# Minibinder variants against the G8 domain of human CEMIP

A loop tyrosine on the target, contacted from two neighbouring binder strands, was the most distinctive residue of this site. The target was the G8 domain of human cell migration-inducing and hyaluronan-binding protein (CEMIP), and the binder was an 86-residue miniprotein. All structures and binding effects here were predicted by computation, not measured in a laboratory.

Target: QPWNPGHDQDHHVHIGQGKTLLLTSSATVYSIHISEGGKLVIKDHDEPIVLRTRHILIDNGGELHAGSALCPFQGNFTIILYGRADEGIQPDPYYGLKYIGVGKGGALELHGQKKLSWTFLNK

Starting binder: DDSDEAVLELNEPGQASLHVRVRNTATSDNRFALRLIEDTDDSTLYRVKALVNGETKIYYIRVPKNSSASLDVEITDDGAKVTITN

Modelled complex:
């Protein structure tokens, strides 16, 4: 259930078969596909989590969660979509490069704390 | 440019944050895509694409730095409902 894939730019991640994984630390992978009822949940703790990947595709019952509407994420979570255009990577015909896509049956839930500009608060 | 990074963040001080809820319950090949387009000292610009029944709709969301916005998308076989609040 806890999941700590570390940093490997060649690692193609597929989360499926109804498995729920809890990302507990920062990671770098090649790609993430959440499908077949798989779920990725981001651990809410005081250590920042940075997830680096070229893209994320969520479909066919897959889900990605950081917090919820009723219980917003309190820690720091960052998704970095990386890659240079000159690396020769073929773009997806619809999604292109460096995307978060939600295909049929997919769900995405990223809920953080509401931010107010300090300039706004001074008005 | 391939600035290497397209960033979506929650709770990082000083940054723009986009809170995202997407549910795609379509049985046909309908799709949602989110991509960072521009990240400047003043704001971050996101592009949202929804493909519904062969037609692509495109929306742009600009979020000022030190602010958050919410994007709620529901995609069904009948269409896409896109709600943006700041």
């Amino acid at each position: 259930q806890p999941w700590n894939p570390g940093h490997d730019q060649d690692h193609h991640v597929h989360i499926g078969q109804g498995k729920t994984l809890l990302l507990t630390s920062s990671a770098t992978v090649y790609s993430i596909h959440i499908s077949e009822g798989g779920k990725l949940v981001i651990k809410d703790h005081d250590e920042p989590i940075v997830l680096r990947t070229r893209h994320i595709l969520i479909d066919n019952g897959g889900e990605l969660h950081a917090g919820s509407a009723l219980c917003p994420f309190q820690g720091n979570f960052t998704i970095i979509l990386y890659g240079r255009a000159d690396e020769g990577i073929q773009p997806d015909p619809y999604y292109g490069l460096k995307y978060i896509g939600v295909g049929k049956g997919g769900a995405l839930e990223l809920h953080g704390q509401k931010k107010l500009s300090w300039t706004f608060l001074n008005k | 440019d391939d600035s290497d990074e397209a960033v979506l963040e929650l709770n990082e001080p000083g940054q723009a944050s986009l809170h995202v809820r997407v549910r795609n319950t379509a049985t046909s090949d309908n799709r949602f895509a989110l991509r960072l387009i521009e990240d400047t000292d003043d704001s971050t610009l996101y592009r949202v694409k929804a493909l519904v029944n062969g037609e692509t709709k495109i929306y742009y969301i600009r979020v000022p730095k030190n602010s958050s916005a919410s994007l709620d998308v529901e995609i069904t076989d009948d269409g896409a409902k896109v709600t943006i609040t700041n």

The binder's first three strands paired with target strands through backbone hydrogen bonds, while its third and fourth met that tyrosine, Tyr94. Each design changed the binder and was compared with the template, meaning the best design so far.

## E9D

With E9D, the design was expected to bind about as well as the template. The shorter acid in strand 1 still lay against target Thr78 and added a hydrogen bond to it, without evident benefit.

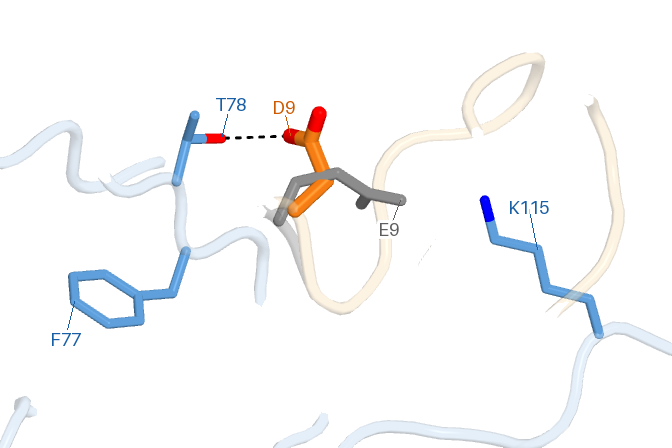
E9D beside target Thr78, with the old side chain gray, the new one orange and target residues blue. These views use one predicted model apiece and draw its polar contacts as dashes; the text goes by what most predictions agree on, which may be fewer bonds.

## E9S + H19D

E9S + H19D left predicted binding about level. Binder Ser9 traded packing on target Thr78 for a hydrogen bond. In strand 2, Asp19 kept contact with target His111 and Gly112 but no longer reached Gln113.

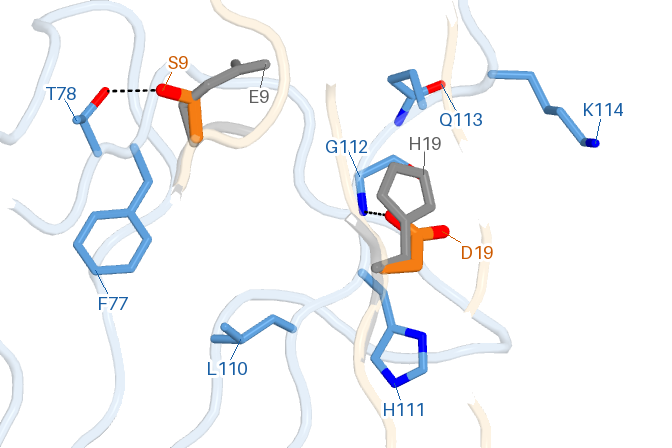
E9S and H19D with target Thr78, His111, Gly112 and Gln113.

## H19Q

H19Q was expected to be neither a stronger nor a weaker binder. Glutamine rested against target His111 and Gly112 without histidine's hydrogen bonds to the Gly112 and Gln113 backbone, suggesting those bonds were dispensable.

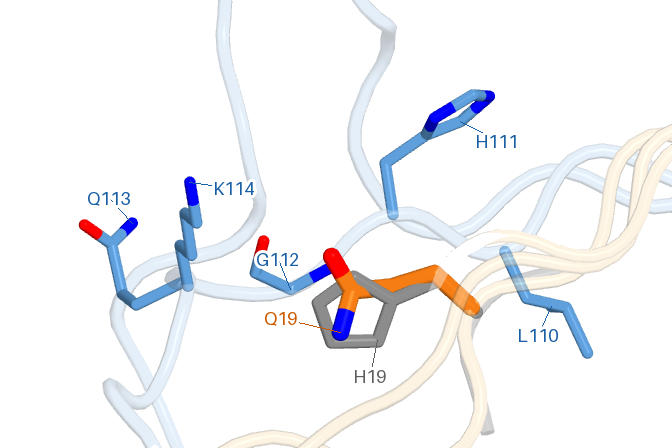
H19Q near target His111, Gly112 and Gln113.

## E9W + R31V

Predicted strength hardly moved with E9W + R31V. Tryptophan leaned on target Thr78 as glutamate had. In strand 3, valine preserved arginine's packing against target Tyr94 and Tyr95 and also reached Gly103, so a positive charge seemed unnecessary there.

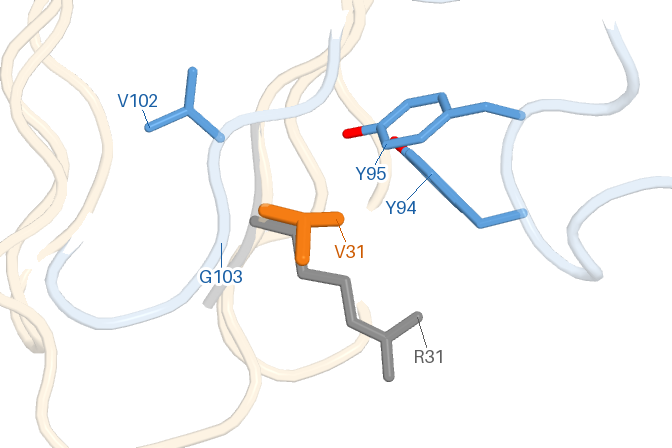
R31V beside target Tyr94, Tyr95 and Gly103.

## N11Q + R23L + R31W

N11Q + R23L + R31W was expected to be a weaker binder. Binder loop residue Asn11 had hydrogen-bonded to the backbone of target Phe73, Gln74, Gly75 and Gln113; the longer glutamine kept only the Gln113 bond among these. Binder Leu23 remained peripheral, and Trp31 still met the target tyrosines. A misplaced amide was a plausible cause, though no change was isolated.

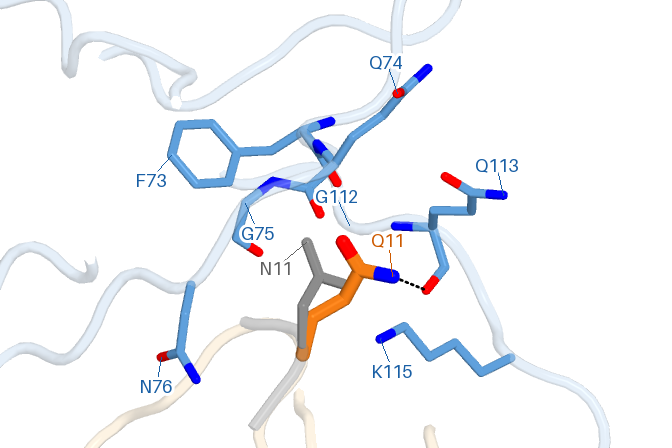
N11Q among target Phe73, Gln74, Gly75 and Gln113.

## E5W

E5W made no appreciable difference to expected binding. This strand 1 position gave up a salt bridge to target Arg52 and packing on Ile80. Contact with target Lys98 and a backbone bond to Leu81 may have compensated.

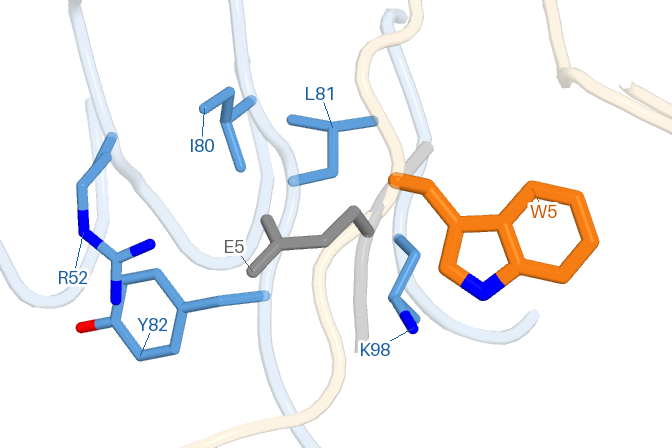
E5W with target Arg52, Ile80, Leu81 and Lys98.

## K49L

K49L was expected to be an equally good binder. Leucine in strand 4 could not repeat lysine's hydrogen bond to the target Tyr94 backbone, but it still packed against that residue, which apparently sufficed.

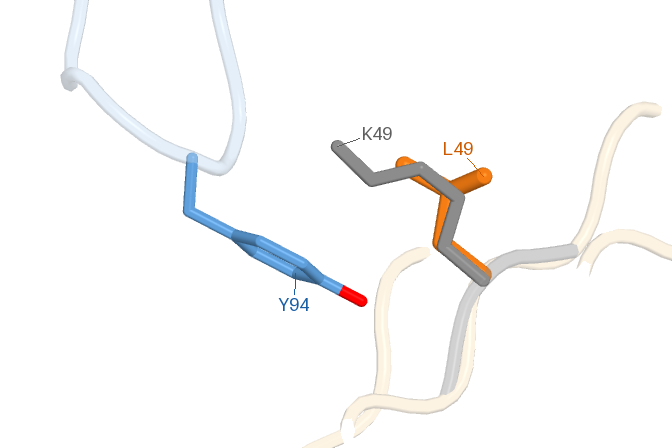
K49L beside target Tyr94.

## A6G + R35N + N66G

A6G + R35N + N66G was expected to be a stronger binder and became the template. In strand 3, binder Arg35 had only grazed the target, whereas Asn35 hydrogen-bonded to the backbone of target Tyr95, Leu97 and Lys98. Binder Gly6 lost alanine's backbone bond to target Leu81, and loop position 66 stayed marginal. A short amide suits exposed loop backbone, making Asn35 the likeliest contributor, but the changes were not separated.

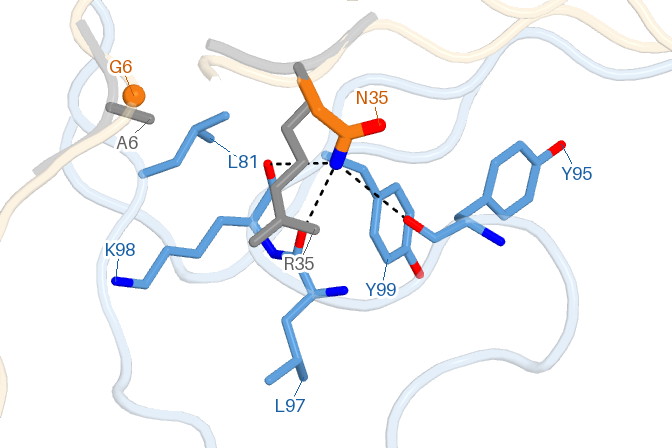
R35N and A6G with target Leu81, Tyr95, Leu97 and Lys98.

## S3Q + R23F

S3Q + R23F roughly matched the new template in predicted strength. Binder Gln3 exchanged a backbone bond with target Gly83 for contacts with Arg84 and Lys98. Binder Phe23 settled against target Ala107 and Glu109, but binder Arg21 lost its salt bridge to that glutamate, perhaps cancelling any gain.

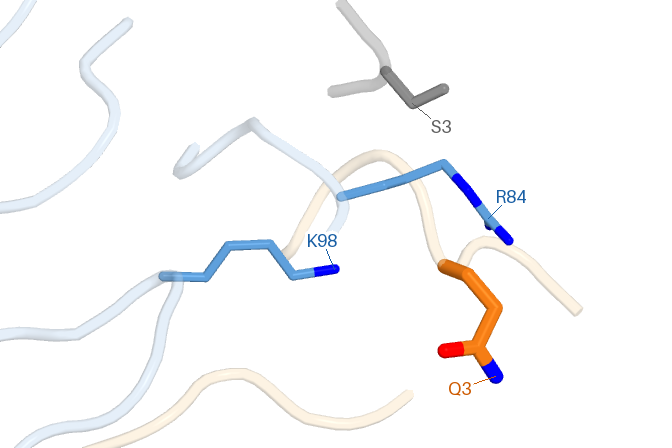
S3Q near target Arg84 and Lys98, with the old binder laid onto the new pose.

## N11S + H19D + K49E

A far weaker binder was expected from N11S + H19D + K49E. Binder Ser11 lost the bond to target Gln74, and neither it nor Asp19 packed on target Gln113. Binder Glu49 hydrogen-bonded to target Tyr94, though no longer to its backbone. Since H19D had been tolerated earlier, suspicion fell on the shortened residue 11, the charge reversal at 49, or the combination.

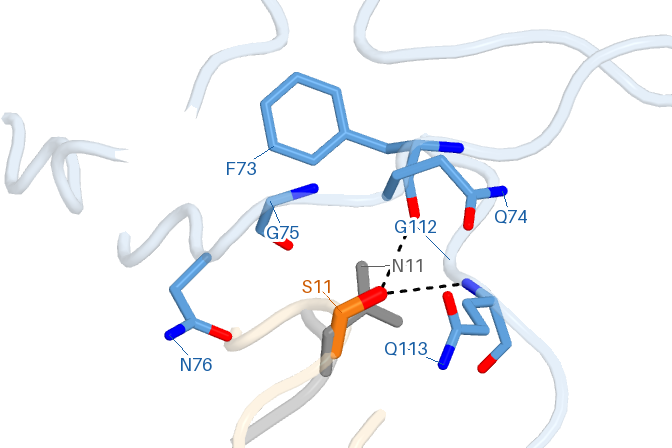
N11S among target Phe73, Gln74, Gly75 and Gln113.

## D1R + E5Y + S17K

For D1R + E5Y + S17K, expected binding stayed much the same. Binder Tyr5 lay against target Ile80 and Tyr82, replacing glutamate's salt bridge to Lys98 in this template. Binder Arg1 approached the like-charged target Arg84, and binder Lys17 made no lasting contact.

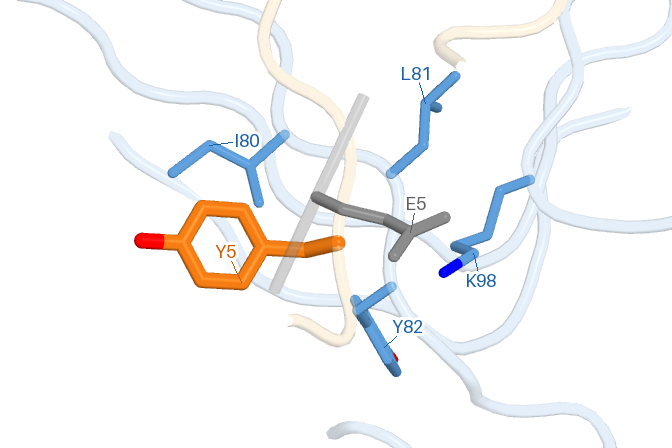
E5Y with target Ile80, Tyr82 and Lys98.

## N24Y + L34I

N24Y + L34I was expected to be a much weaker binder. In strand 2, binder Asn24 had bonded to the backbone of target Val102 and Gly103, while its own backbone paired with Gly105 and Gly106. Tyrosine offered only packing, probably being too bulky to sustain that network. Binder Ile34 kept its backbone bond to target Ile100 but lost packing there, so it could also have contributed.

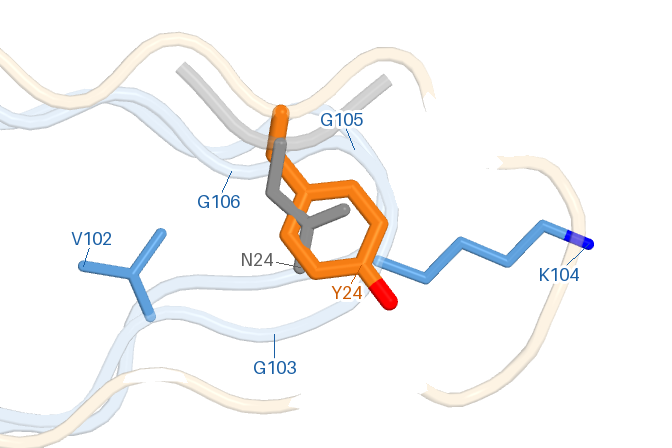
N24Y against target Val102 through Gly106.

## E9S

On its own, E9S gave no expected gain or loss in binding. The small hydroxyl side chain again replaced packing on target Thr78 with a hydrogen bond, apparently an even trade.

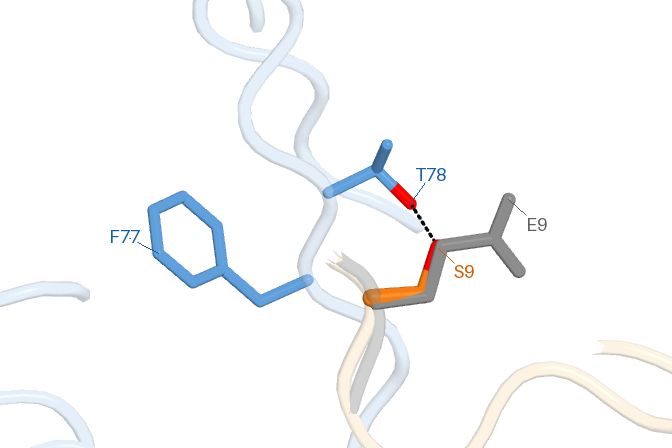
E9S beside target Phe77 and Thr78.

## L10Y

L10Y was expected to be a comparable binder. Tyrosine in strand 1 kept the backbone bond to target Phe77 and packing against Phe77, Leu110 and Gly112, while losing Phe73 and His111. This largely hydrophobic patch seemed to accept a ring without rewarding it.

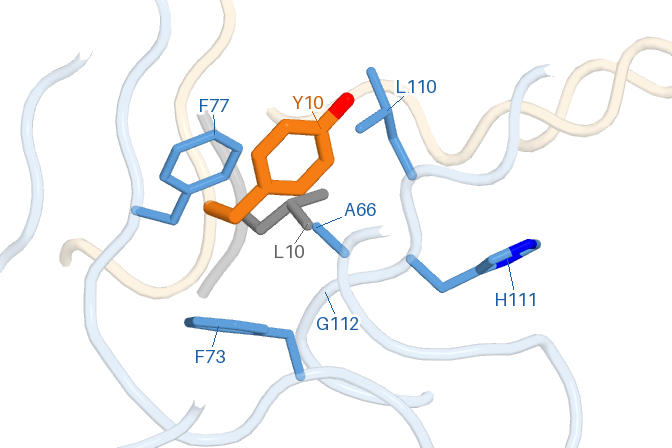
L10Y among target Phe73, Phe77, Leu110 and Gly112.

## G6A + E9R + T27G

With G6A + E9R + T27G, the design was expected to be a weaker binder. Binder Ala6 regained its backbone bond to target Leu81, and loop residue Gly27 bonded to target Lys104, while binder Arg9 only brushed target Thr78. These contacts did not clearly explain the decline.

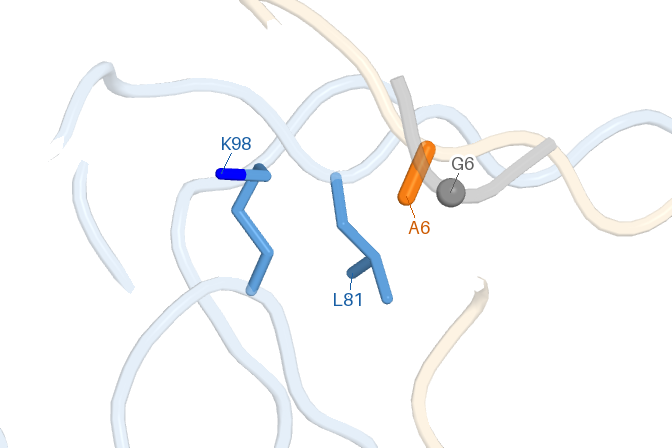
G6A near target Leu81 and Lys98.

## E9S + A50I

E9S + A50I was expected to be a slightly stronger binder and became the template. Binder Ser9 again hydrogen-bonded to target Thr78. Because E9S alone had been neutral, the gain presumably involved Ile50 in strand 4. Like alanine, it scarcely reached target Tyr94, so its contacts offered no explanation.

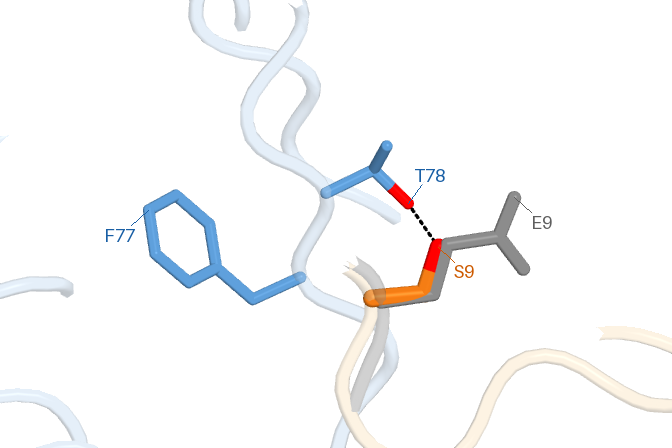
E9S with target Phe77 and Thr78.

## L36I

A slightly stronger binder was expected from L36I, which was carried forward. This strand 3 position merely shifted from a glancing contact with target Lys98 to one with Leu81. The contacts did not account for the gain, although isoleucine's preference for strands might.

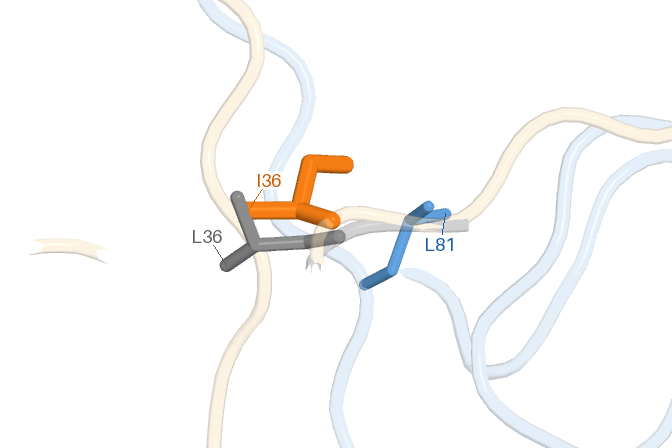
L36I near target Leu81.

## L34I

L34I alone was expected to bind on a par with the template. Isoleucine in strand 3 retained both packing and backbone pairing with target Ile100. Although the template had since changed, this pointed to N24Y as the main liability in the earlier pair.

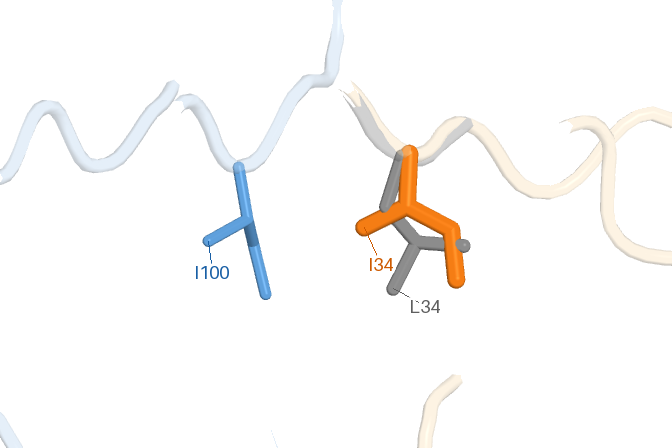
L34I beside target Ile100.

## E12D + N35K + G66D

E12D + N35K + G66D left expected binding essentially unchanged. Binder Asp12 preserved the loop's contacts with target Asn76 and Lys115, and binder Asp66 stayed peripheral. Binder Lys35 kept the bond to the target Leu97 backbone but lost those to Tyr95 and Lys98, cautioning against treating Asn35's full network as essential.

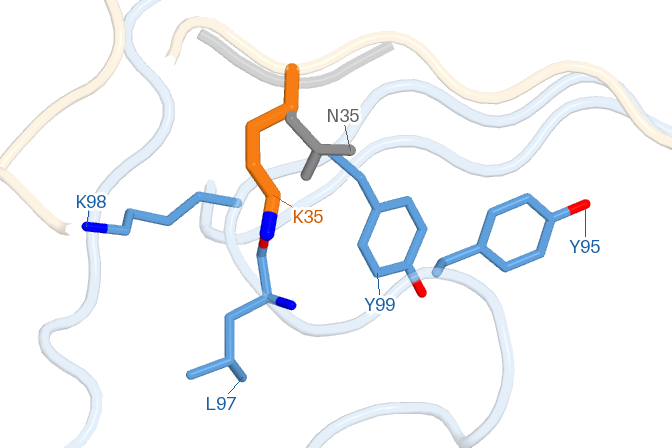
N35K with target Tyr95, Leu97 and Lys98.

## A6G + E9S + R35N + L36I + A50I + N66G

The best design overall carried A6G + E9S + R35N + L36I + A50I + N66G. It was expected to be a far stronger binder than the start, and its interface was modelled with confidence. Binder Gly6 paired with the target Leu81 backbone in this complex.

Final binder: DDSDEGVLSLNEPGQASLHVRVRNTATSDNRFALNIIEDTDDSTLYRVKILVNGETKIYYIRVPKGSSASLDVEITDDGAKVTITN

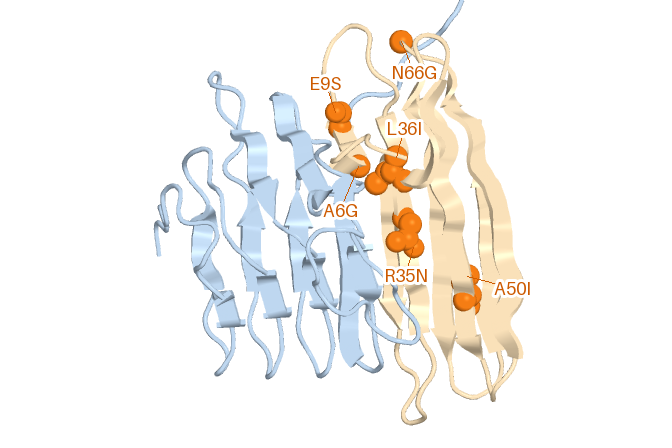
The whole final complex, with the target pale blue, the binder pale orange and side chains that differ from the start as orange spheres.

## What this target wanted from a binder

The predictions favored strand pairing backed by hydrophobic side chains. Binder Leu8 and Leu10 paired with target Ile79 and Phe77, binder Val20 and Val22 with target Leu110 and Leu108, and binder Phe32 and Leu34 with target Val102 and Ile100. Around target Tyr94, binder positions 31 and 49 appeared to need packing more than positive charge.

Where target backbone was available, the predictions favored asparagine at binder positions 24 and 11 and, less firmly, 35. Isoleucine at 36, and probably at 50, helped slightly despite minimal target contact. Binder positions 5, 9 and 19 accepted varied side chains, although Arg9 appeared in a design predicted to be weaker.

The clearest thing to avoid was a bulky ring at binder position 24. Replacing Asn11 or placing an acid at 49 also looked risky, though that evidence came only from combined changes.